# Changing a Minibinder's Contacts with a DUF6378 Domain-Containing Protein

The target is a DUF6378 domain-containing protein, and the binder is a 92-residue minibinder.

Target sequence: MTKADKLEISTVLQERSSRYGKFSTHARLAQRLKIVMRGGNSWSRMSDVQQEALEMIAHKIARILNGDPNYDDSWIDIAGYAQLVADELSRKARKLQTTSDELSGAGELE

Starting binder sequence: SSASAADDDADDADDADIDEGVNTELLSDDELELRIYLIFRRGAKKALKDAKEMKKKEPEMAEEWSAVINYYRQQIPKYKDKINALKAKIAQ

The two are predicted to dock like this:
């Protein structure tokens, strides 16, 4: 088998894989991403909001990879879901700080 | 139920109630969580609509698009139940 024959066979296999990979839809890619994410060490101790946001993000990633990557709605949606979680975590951190300040400061105001 | 899944378009009034300009710092914890699940349900409804359109456009991929449709059909009622529970808790 010549080098040209090996390259031609590789090109055909790449086209078959690319065709099935591109037509392997949003759902298959999202399912694979979710399996990987659920295997993360922190997954089972994350909040419902964190888990749901990541699953929505996984579907948007799969949409980008299986479609036009220049379509910005999916990128905007990823940022939106990430911001929802970031805002919730920032609120939690501020509430813990406010409680600590109240225990320290309220006892000292006279 | 199947009837709840068939009524997902009937919840458009709740989706319109999402105030994009609200200062989330002023919301209670339950109000913030309600807002989050309203946004999740709105996103799932959009994704369901898009998947139904893609199933028509790509009939050779109909089985795969049906899996996407089924996923969001399962998620939307879960978000609706959470939304209803949070509304009831806030109303107390």

Structures and outcomes alike are computed: each verdict below reflects how a structure prediction model judged the interface, and no assay was run.

## Round 1: Y to W at position 71, with Q to K at position 75

Within the binder, the paired mutations Y to W at position 71 and Q to K at position 75 increased its predicted affinity for the target. Both positions lie on the third helix. Y71 had hydrogen-bonded to target K34 and packed against K34 and H59. W71 packed against M56 and H59 instead, with a hydrogen bond to H59. Q75 had made only slight contact with target E52, whereas K75 formed salt bridges with E52 and E55. A positive side chain plausibly suits this acidic patch, but the two mutations were not separated. Both were carried forward into the parent sequence.

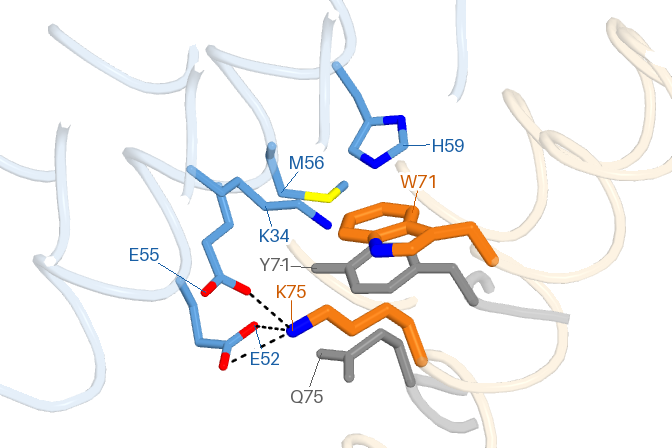
Close-up of Y to W at position 71 and Q to K at position 75, with old side chains gray, new ones orange, and target residues K34, E52, E55, M56 and H59 blue. Dashes in these pictures mark polar contacts in a single prediction; some don't hold up in repeat predictions, and the text doesn't count them.

## Round 2: E to R at position 25

In the variant with E to R at position 25, recognition of the target was predicted to be poorer than in the parent sequence. E25, in the loop before the second helix, packed against target R94 and formed a salt bridge with it. R25 still packed there, but now set one positive charge near another. Repulsion in place of attraction probably explains the loss, even though binder K46 gained a salt bridge with target D73. The parent sequence stayed unchanged.

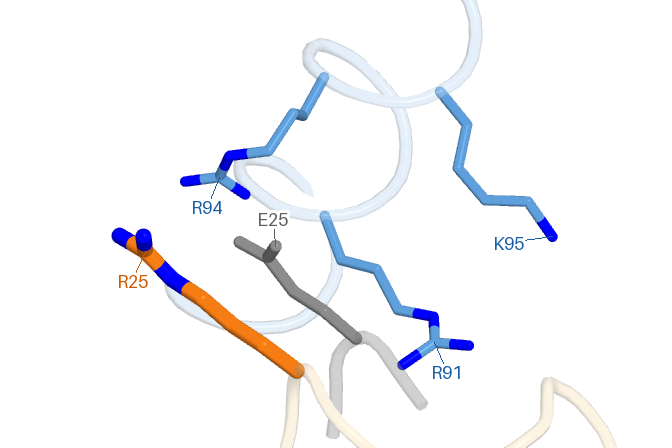
Close-up of E to R at position 25, with target residues R91, R94 and K95.

## Round 3: E to Y at position 25, with F to L at position 40

With E to Y at position 25 and F to L at position 40, the binder was expected to bind less tightly. Y25 made no lasting contact with the target, so the salt bridge to R94 disappeared. On the second helix, F40 had packed against target V49, E52, A53, Y81 and L84; L40 kept only E52 and Y81. The smaller side chain may fill this pocket less well, but the pose also shifted, and the round cannot divide the blame. Neither mutation was kept.

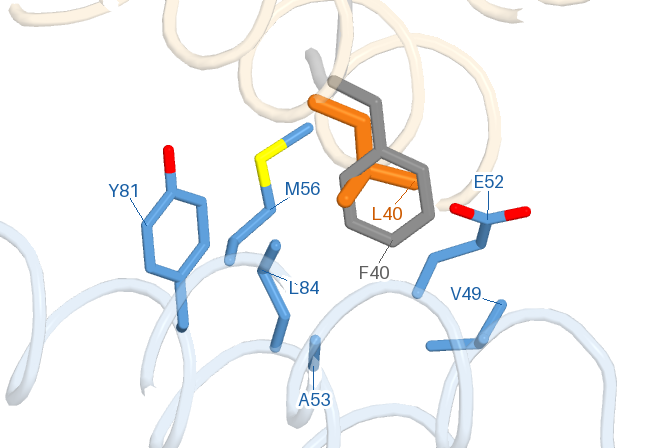
Close-up of F to L at position 40, with target residues V49, E52, A53, M56, Y81 and L84.

## Round 4: F to I at position 40

After F to I at position 40, the binder likely binds far more loosely, according to the prediction. This mutation stood alone, replacing the aromatic ring that packed against target V49, E52, A53, Y81 and L84. The model could not place the I40 variant on the target with confidence, so its new contacts cannot be read. Loss of the large aromatic side chain is the likeliest reason. The parent sequence kept F40.

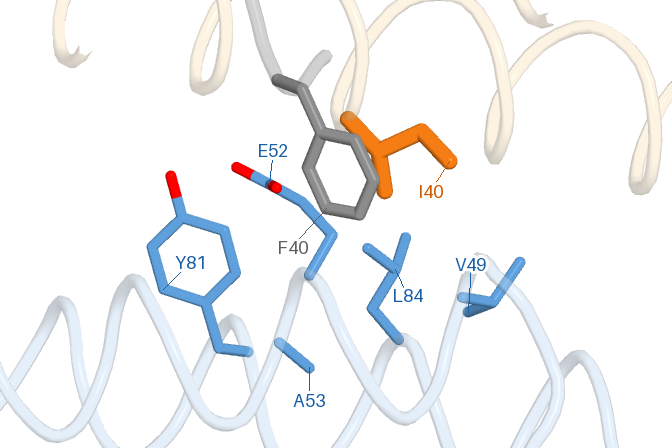
Close-up of F to I at position 40, with target residues V49, E52, A53, Y81 and L84.

## Round 5: E to K at position 33

Annotation for E to K at position 33: predicted to be affinity-neutral. E33, on the second helix, had only grazed target V49. K33 packed against V49 and formed a salt bridge with target D48, as its positive charge allows. Elsewhere, binder K46 gained a salt bridge with target D73, and binder M61 packed against target K22. The contacts do not explain why these additions brought no overall benefit. The mutation was not carried forward.

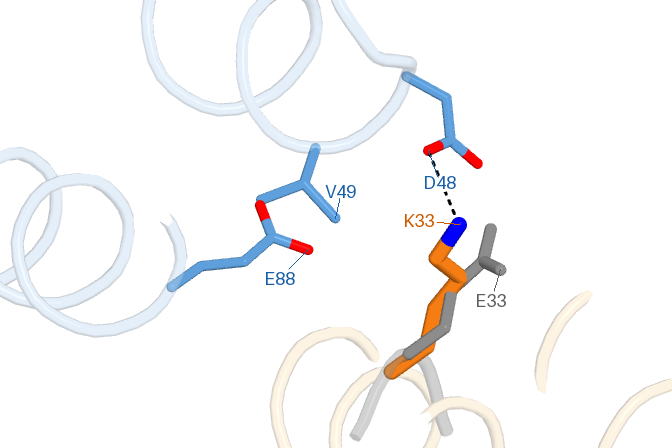
Close-up of E to K at position 33, with target residues D48, V49 and E88.

## Round 6: E to Y at position 25, with L to D at position 27

Flag on E to Y at position 25 with L to D at position 27: possible loss of predicted affinity. Y25 again found no stable partner, giving up the salt bridge to target R94. D27 kept the backbone hydrogen bond that L27 had made to target R91, so that contact did not depend on the leucine side chain. Binder T24 lost its own backbone hydrogen bond to R91, and F40 no longer packed against target L84. Losing the charge pair at position 25 may have contributed, though the mutations were tested together. Both were dropped.

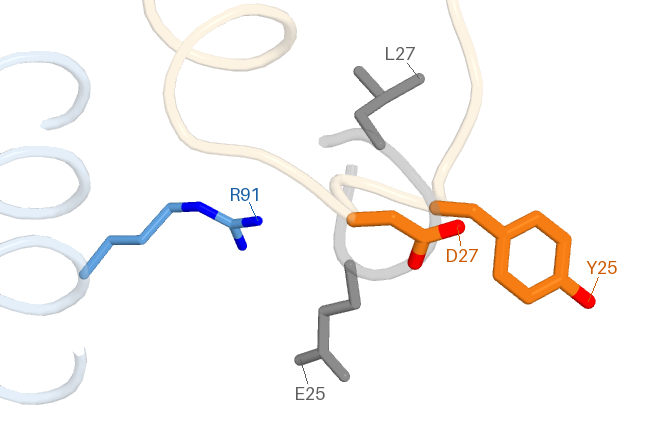
Close-up of L to D at position 27 and E to Y at position 25, with the old binder laid onto the new pose and target residue R91 shown.

## Round 7: F to L at position 40, with E to R at position 64

Within the binder, F to L at position 40 together with E to R at position 64 sharply decreased its predicted affinity for the target. L40 packed only against target Y81. On the third helix, E64 had packed against target T25 and H26 and hydrogen-bonded to the backbone of H26; R64 merely brushed T25 and A27. Both sites lost contact, which probably matters, but this pair alone does not show how much each contributed. The parent sequence was retained.

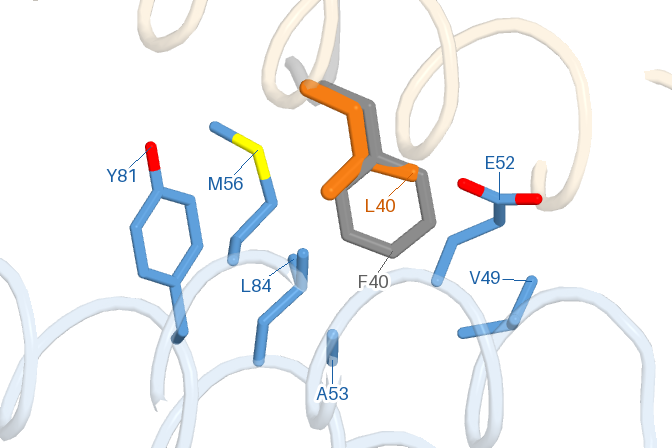
Close-up of F to L at position 40, with target residues V49, E52, A53, M56, Y81 and L84.

## Round 8: F to L at position 40

In the variant with only F to L at position 40, recognition of the target was predicted to be poorer than in the parent sequence. L40 held on to target Y81 and L84 but lost V49, E52 and A53. Binder W71 gained packing against target K34, which did not make up the difference. Leucine is smaller than phenylalanine and has no ring, a likely reason for the thinner packing. The loss was plain, but smaller than when E64 was also changed to R. F40 stayed.

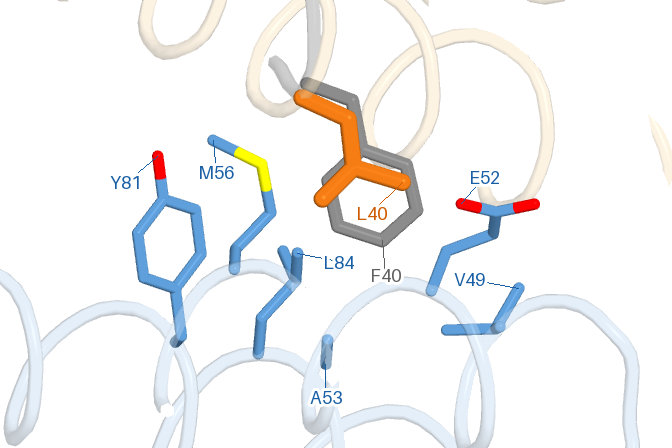
Close-up of F to L at position 40 as a single mutation, with target residues V49, E52, A53, M56, Y81 and L84.

## Round 9: E to P at position 25, with V to I at position 68

With E to P at position 25 and V to I at position 68, the binder was expected to bind less tightly. P25 made a backbone hydrogen bond to target R91 but could not replace the salt bridge to R94, since proline carries no side-chain charge. On the third helix, V68 had packed against target H26; I68 reached both H26 and A27. Added packing there therefore did not rescue the pair. Neither mutation entered the parent sequence.

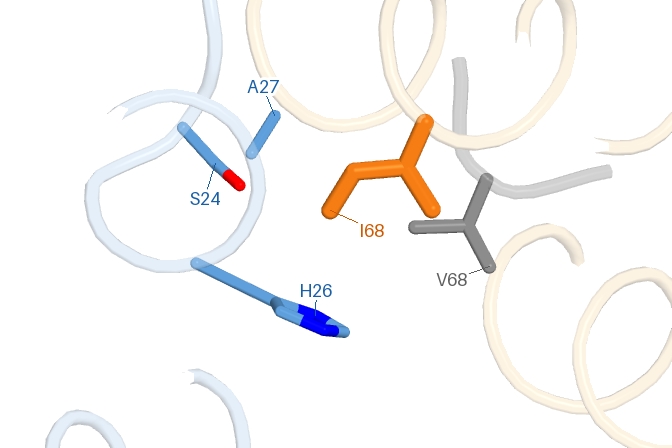
Close-up of V to I at position 68, with target residues S24, H26 and A27.

## Round 10: I to M at position 36, with G to A at position 43

After I to M at position 36 and G to A at position 43, the binder likely binds more loosely, according to the prediction. Both positions are on the second helix. M36 packed against the same target residues as I36 had: V49, L84 and E88. A43 gained packing against target Y81, where G43 had made only slight contact. Binder W65 stopped packing against target R63, but the contacts as a whole do not account for the result. Both mutations were set aside.

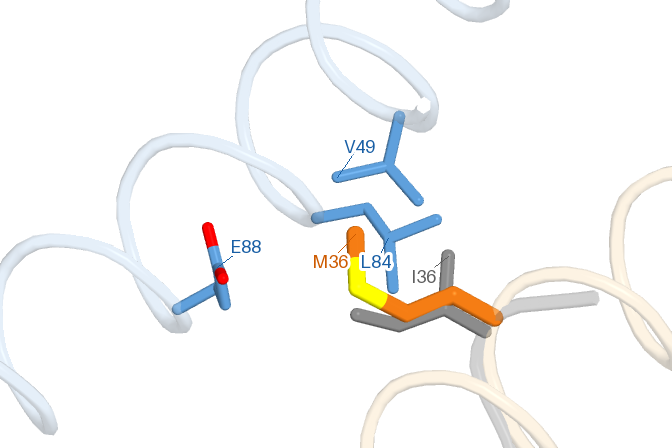
Close-up of I to M at position 36, with target residues V49, L84 and E88.

## Round 11: E to R at position 25, with V to L at position 68

Annotation for E to R at position 25 with V to L at position 68: predicted to be strongly affinity-reducing. R25 again sat near the like charge of target R94. L68 packed against target A27 rather than H26. The pose shifted, and binder W71 lost its packing against target M56. Charge repulsion at position 25 is a probable part of the cause, as the same mutation was unfavorable alone, but the larger loss here cannot be assigned with certainty. The parent sequence remained in place.

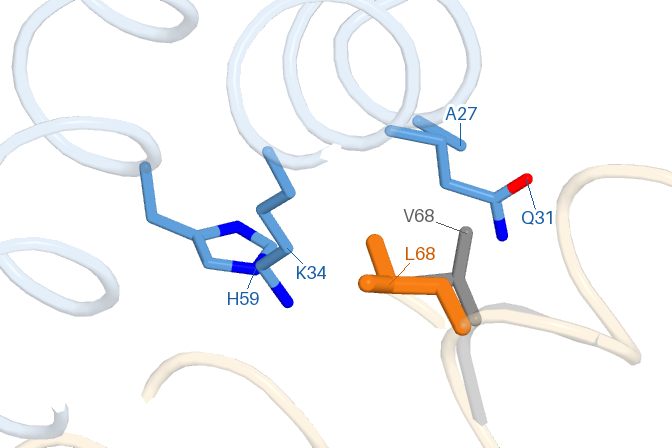
Close-up of V to L at position 68, with the old binder laid onto the new pose and target residues A27, Q31, K34 and H59 shown.

## Round 12: I to A at position 36, with A to I at position 67

Flag on I to A at position 36 with A to I at position 67: possible gain in predicted affinity. A36, on the second helix, kept its packing against target V49 and L84 but gave up E88. On the third helix, A67 had scarcely met target A27, while the larger I67 packed against it. Binder E25 also gained a hydrogen bond to target S90. Extra nonpolar contact at position 67 may have helped, though the two mutations were not tested apart. Both joined the parent sequence, alongside W71 and K75.

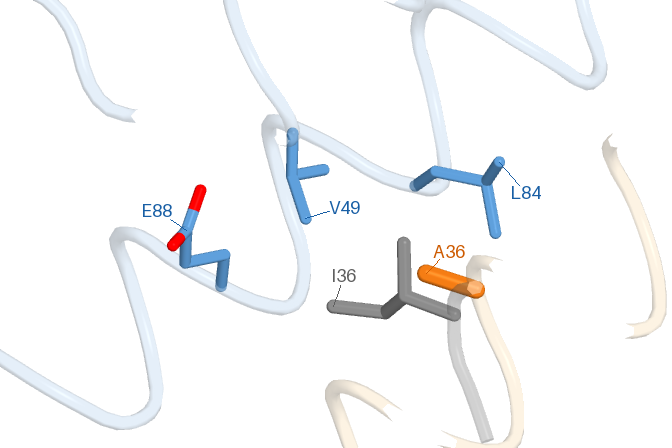
Close-up of I to A at position 36, with target residues V49, L84 and E88.

## Round 13: E to S at position 64

Within the binder, the E to S mutation at position 64 did not alter its predicted affinity for the target. In the updated parent sequence, E64 made only slight contact with target A27. S64 formed a side-chain hydrogen bond to the backbone of A27. Serine is small and polar, so the bond is chemically reasonable, but the contacts do not show why it added nothing overall. E64 was kept.

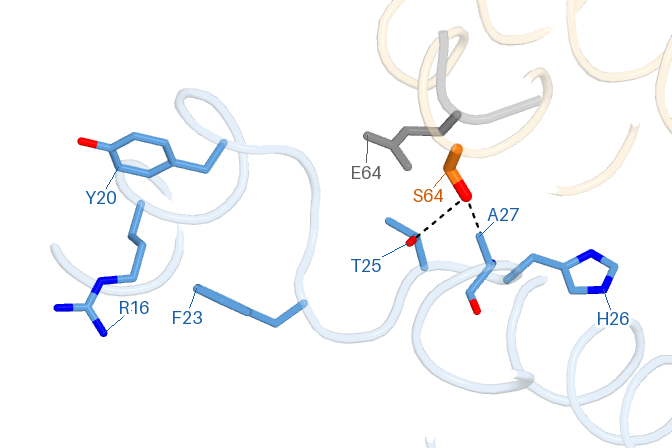
Close-up of E to S at position 64, with target residues R16, Y20, F23, T25, H26 and A27.

## Round 14: D to E at position 29, with E to A at position 64

In the variant with D to E at position 29 and E to A at position 64, recognition of the target was predicted to equal that of the parent sequence. E29, at the start of the second helix, preserved the salt bridge with target K95 and packed against R91. This fits the shared negative charge of D and E. A64 made no stable contact. Binder E25 lost its links to target S90 and R94, while T24 gained a hydrogen bond to D87. Neither mutation was carried forward.

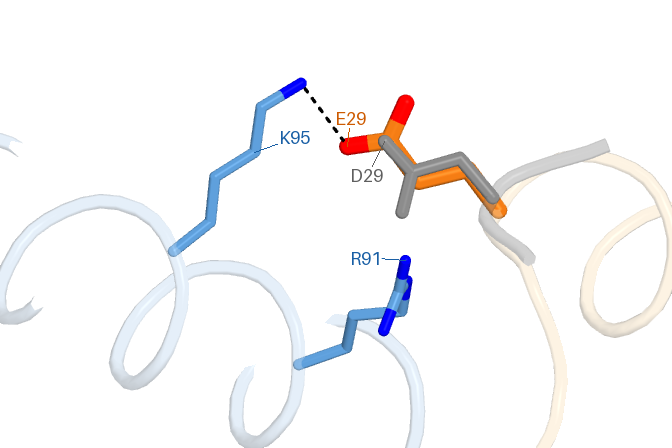
Close-up of D to E at position 29, with target residues R91 and K95.

## Round 15: W to L at position 65

With W to L at position 65, the binder was expected to bind less tightly. W65, on the third helix, packed against target H26; L65 made no lasting contact with the target. The salt bridge between binder D50 and target R63 was lost as well. Tryptophan's large aromatic surface probably suits H26 better than leucine's smaller side chain. The parent sequence kept W65.

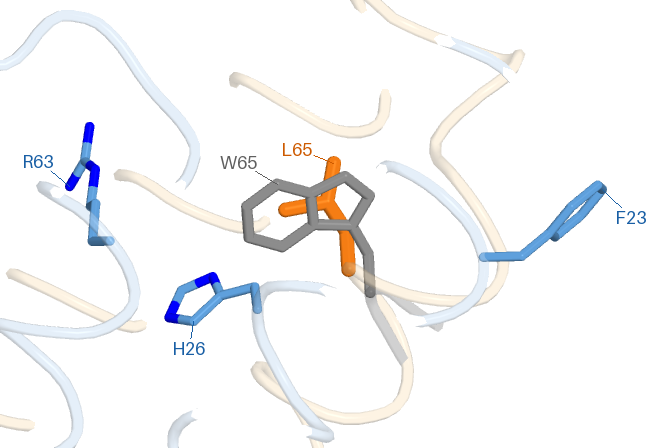
Close-up of W to L at position 65, with target residues F23, H26 and R63.

## Round 16: L to F at position 32

After L to F at position 32, the binder likely binds more tightly, according to the prediction. L32, on the second helix, had only skimmed target D87, E88 and R91. F32 packed against all three and also against L84. The larger aromatic side chain probably covers more of this surface. Binder T24 regained its backbone hydrogen bond to R91, and Y72 gained a hydrogen bond to H59, while I39 lost its packing against L84. F32 was carried forward.

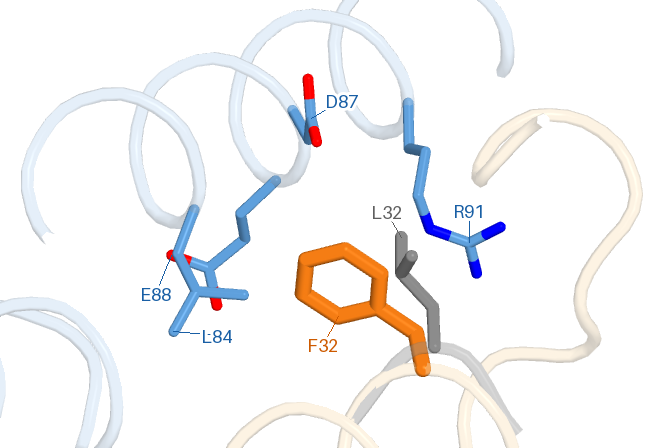
Close-up of L to F at position 32, with target residues L84, D87, E88 and R91.

## Round 17: E to P at position 25, with F to I at position 32

Annotation for E to P at position 25 with F to I at position 32: predicted to be strongly affinity-reducing. P25 made no stable contact, losing E25's hydrogen bond to target S90 and salt bridge to R94. I32 packed against target E88, R91 and K92 but lost L84 and D87. The backbone hydrogen bonds from binder T24 and L27 to R91 also vanished. Losing both a charge and an aromatic ring is a plausible cause, with the shares unresolved. The parent sequence stood.

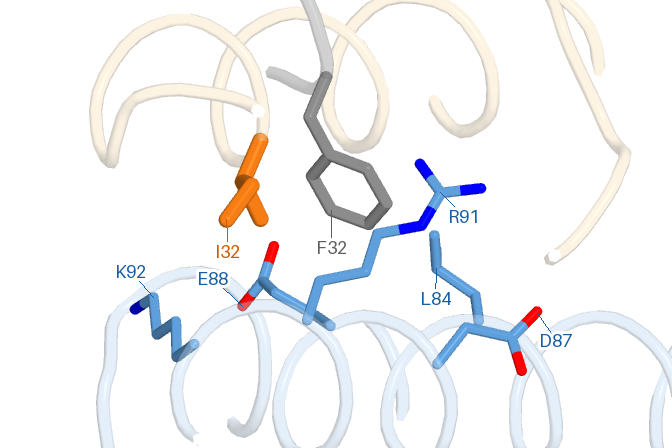
Close-up of F to I at position 32, with target residues L84, D87, E88, R91 and K92.

## The resulting design

The best design overall was the parent sequence from round 16, carrying F32, A36, I67, W71 and K75. It was predicted to bind far better than the starting design, with a confidently modelled interface.

Final binder sequence: SSASAADDDADDADDADIDEGVNTELLSDDEFELRAYLIFRRGAKKALKDAKEMKKKEPEMAEEWSIVINWYRQKIPKYKDKINALKAKIAQ

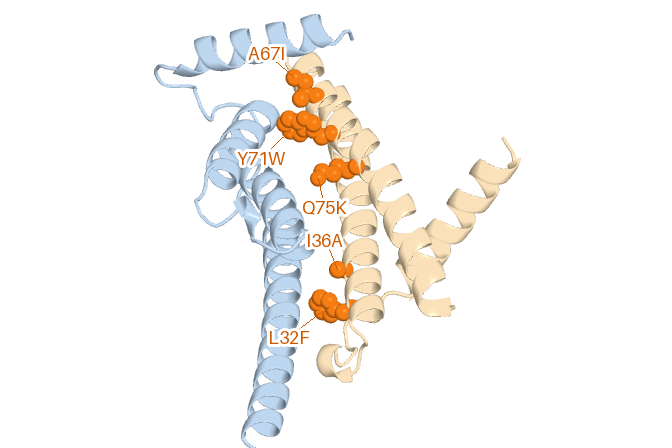
The whole final complex, with the target pale blue, the binder pale orange, and side chains that differ from the start shown as orange spheres.

## What this target wants from a binder

The predictions favor a negative side chain at binder position 25, facing target R94. R was unfavorable there alone, and Y and P appeared only in losing pairs. Position 29 also pairs with positive target residues, and E in place of D was tolerated alongside a change at position 64.

On the second helix, position 40 favors F, packed among target V49, E52, A53, Y81 and L84; L was worse and I far worse. Position 32 likewise favors F over L, while I lost heavily alongside P25. At position 36, A did well and M poorly, but each had a companion mutation, so a preference for small residues remains tentative.

On the third helix, W65 against target H26 is worth keeping. W71, near H59, and K75, facing E52 and E55, gained as a pair, and I67 gained alongside A36. V68 is best left alone, as I and L appeared only in losing pairs. Position 64 tolerated S, and A in a pair, but R is best avoided there on the evidence of one pair.

The predictions therefore advise against placing positive charge beside R94 or trimming the aromatic residues at positions 32, 40 and 65. They also caution that a new contact, such as K33 with D48, need not improve the whole.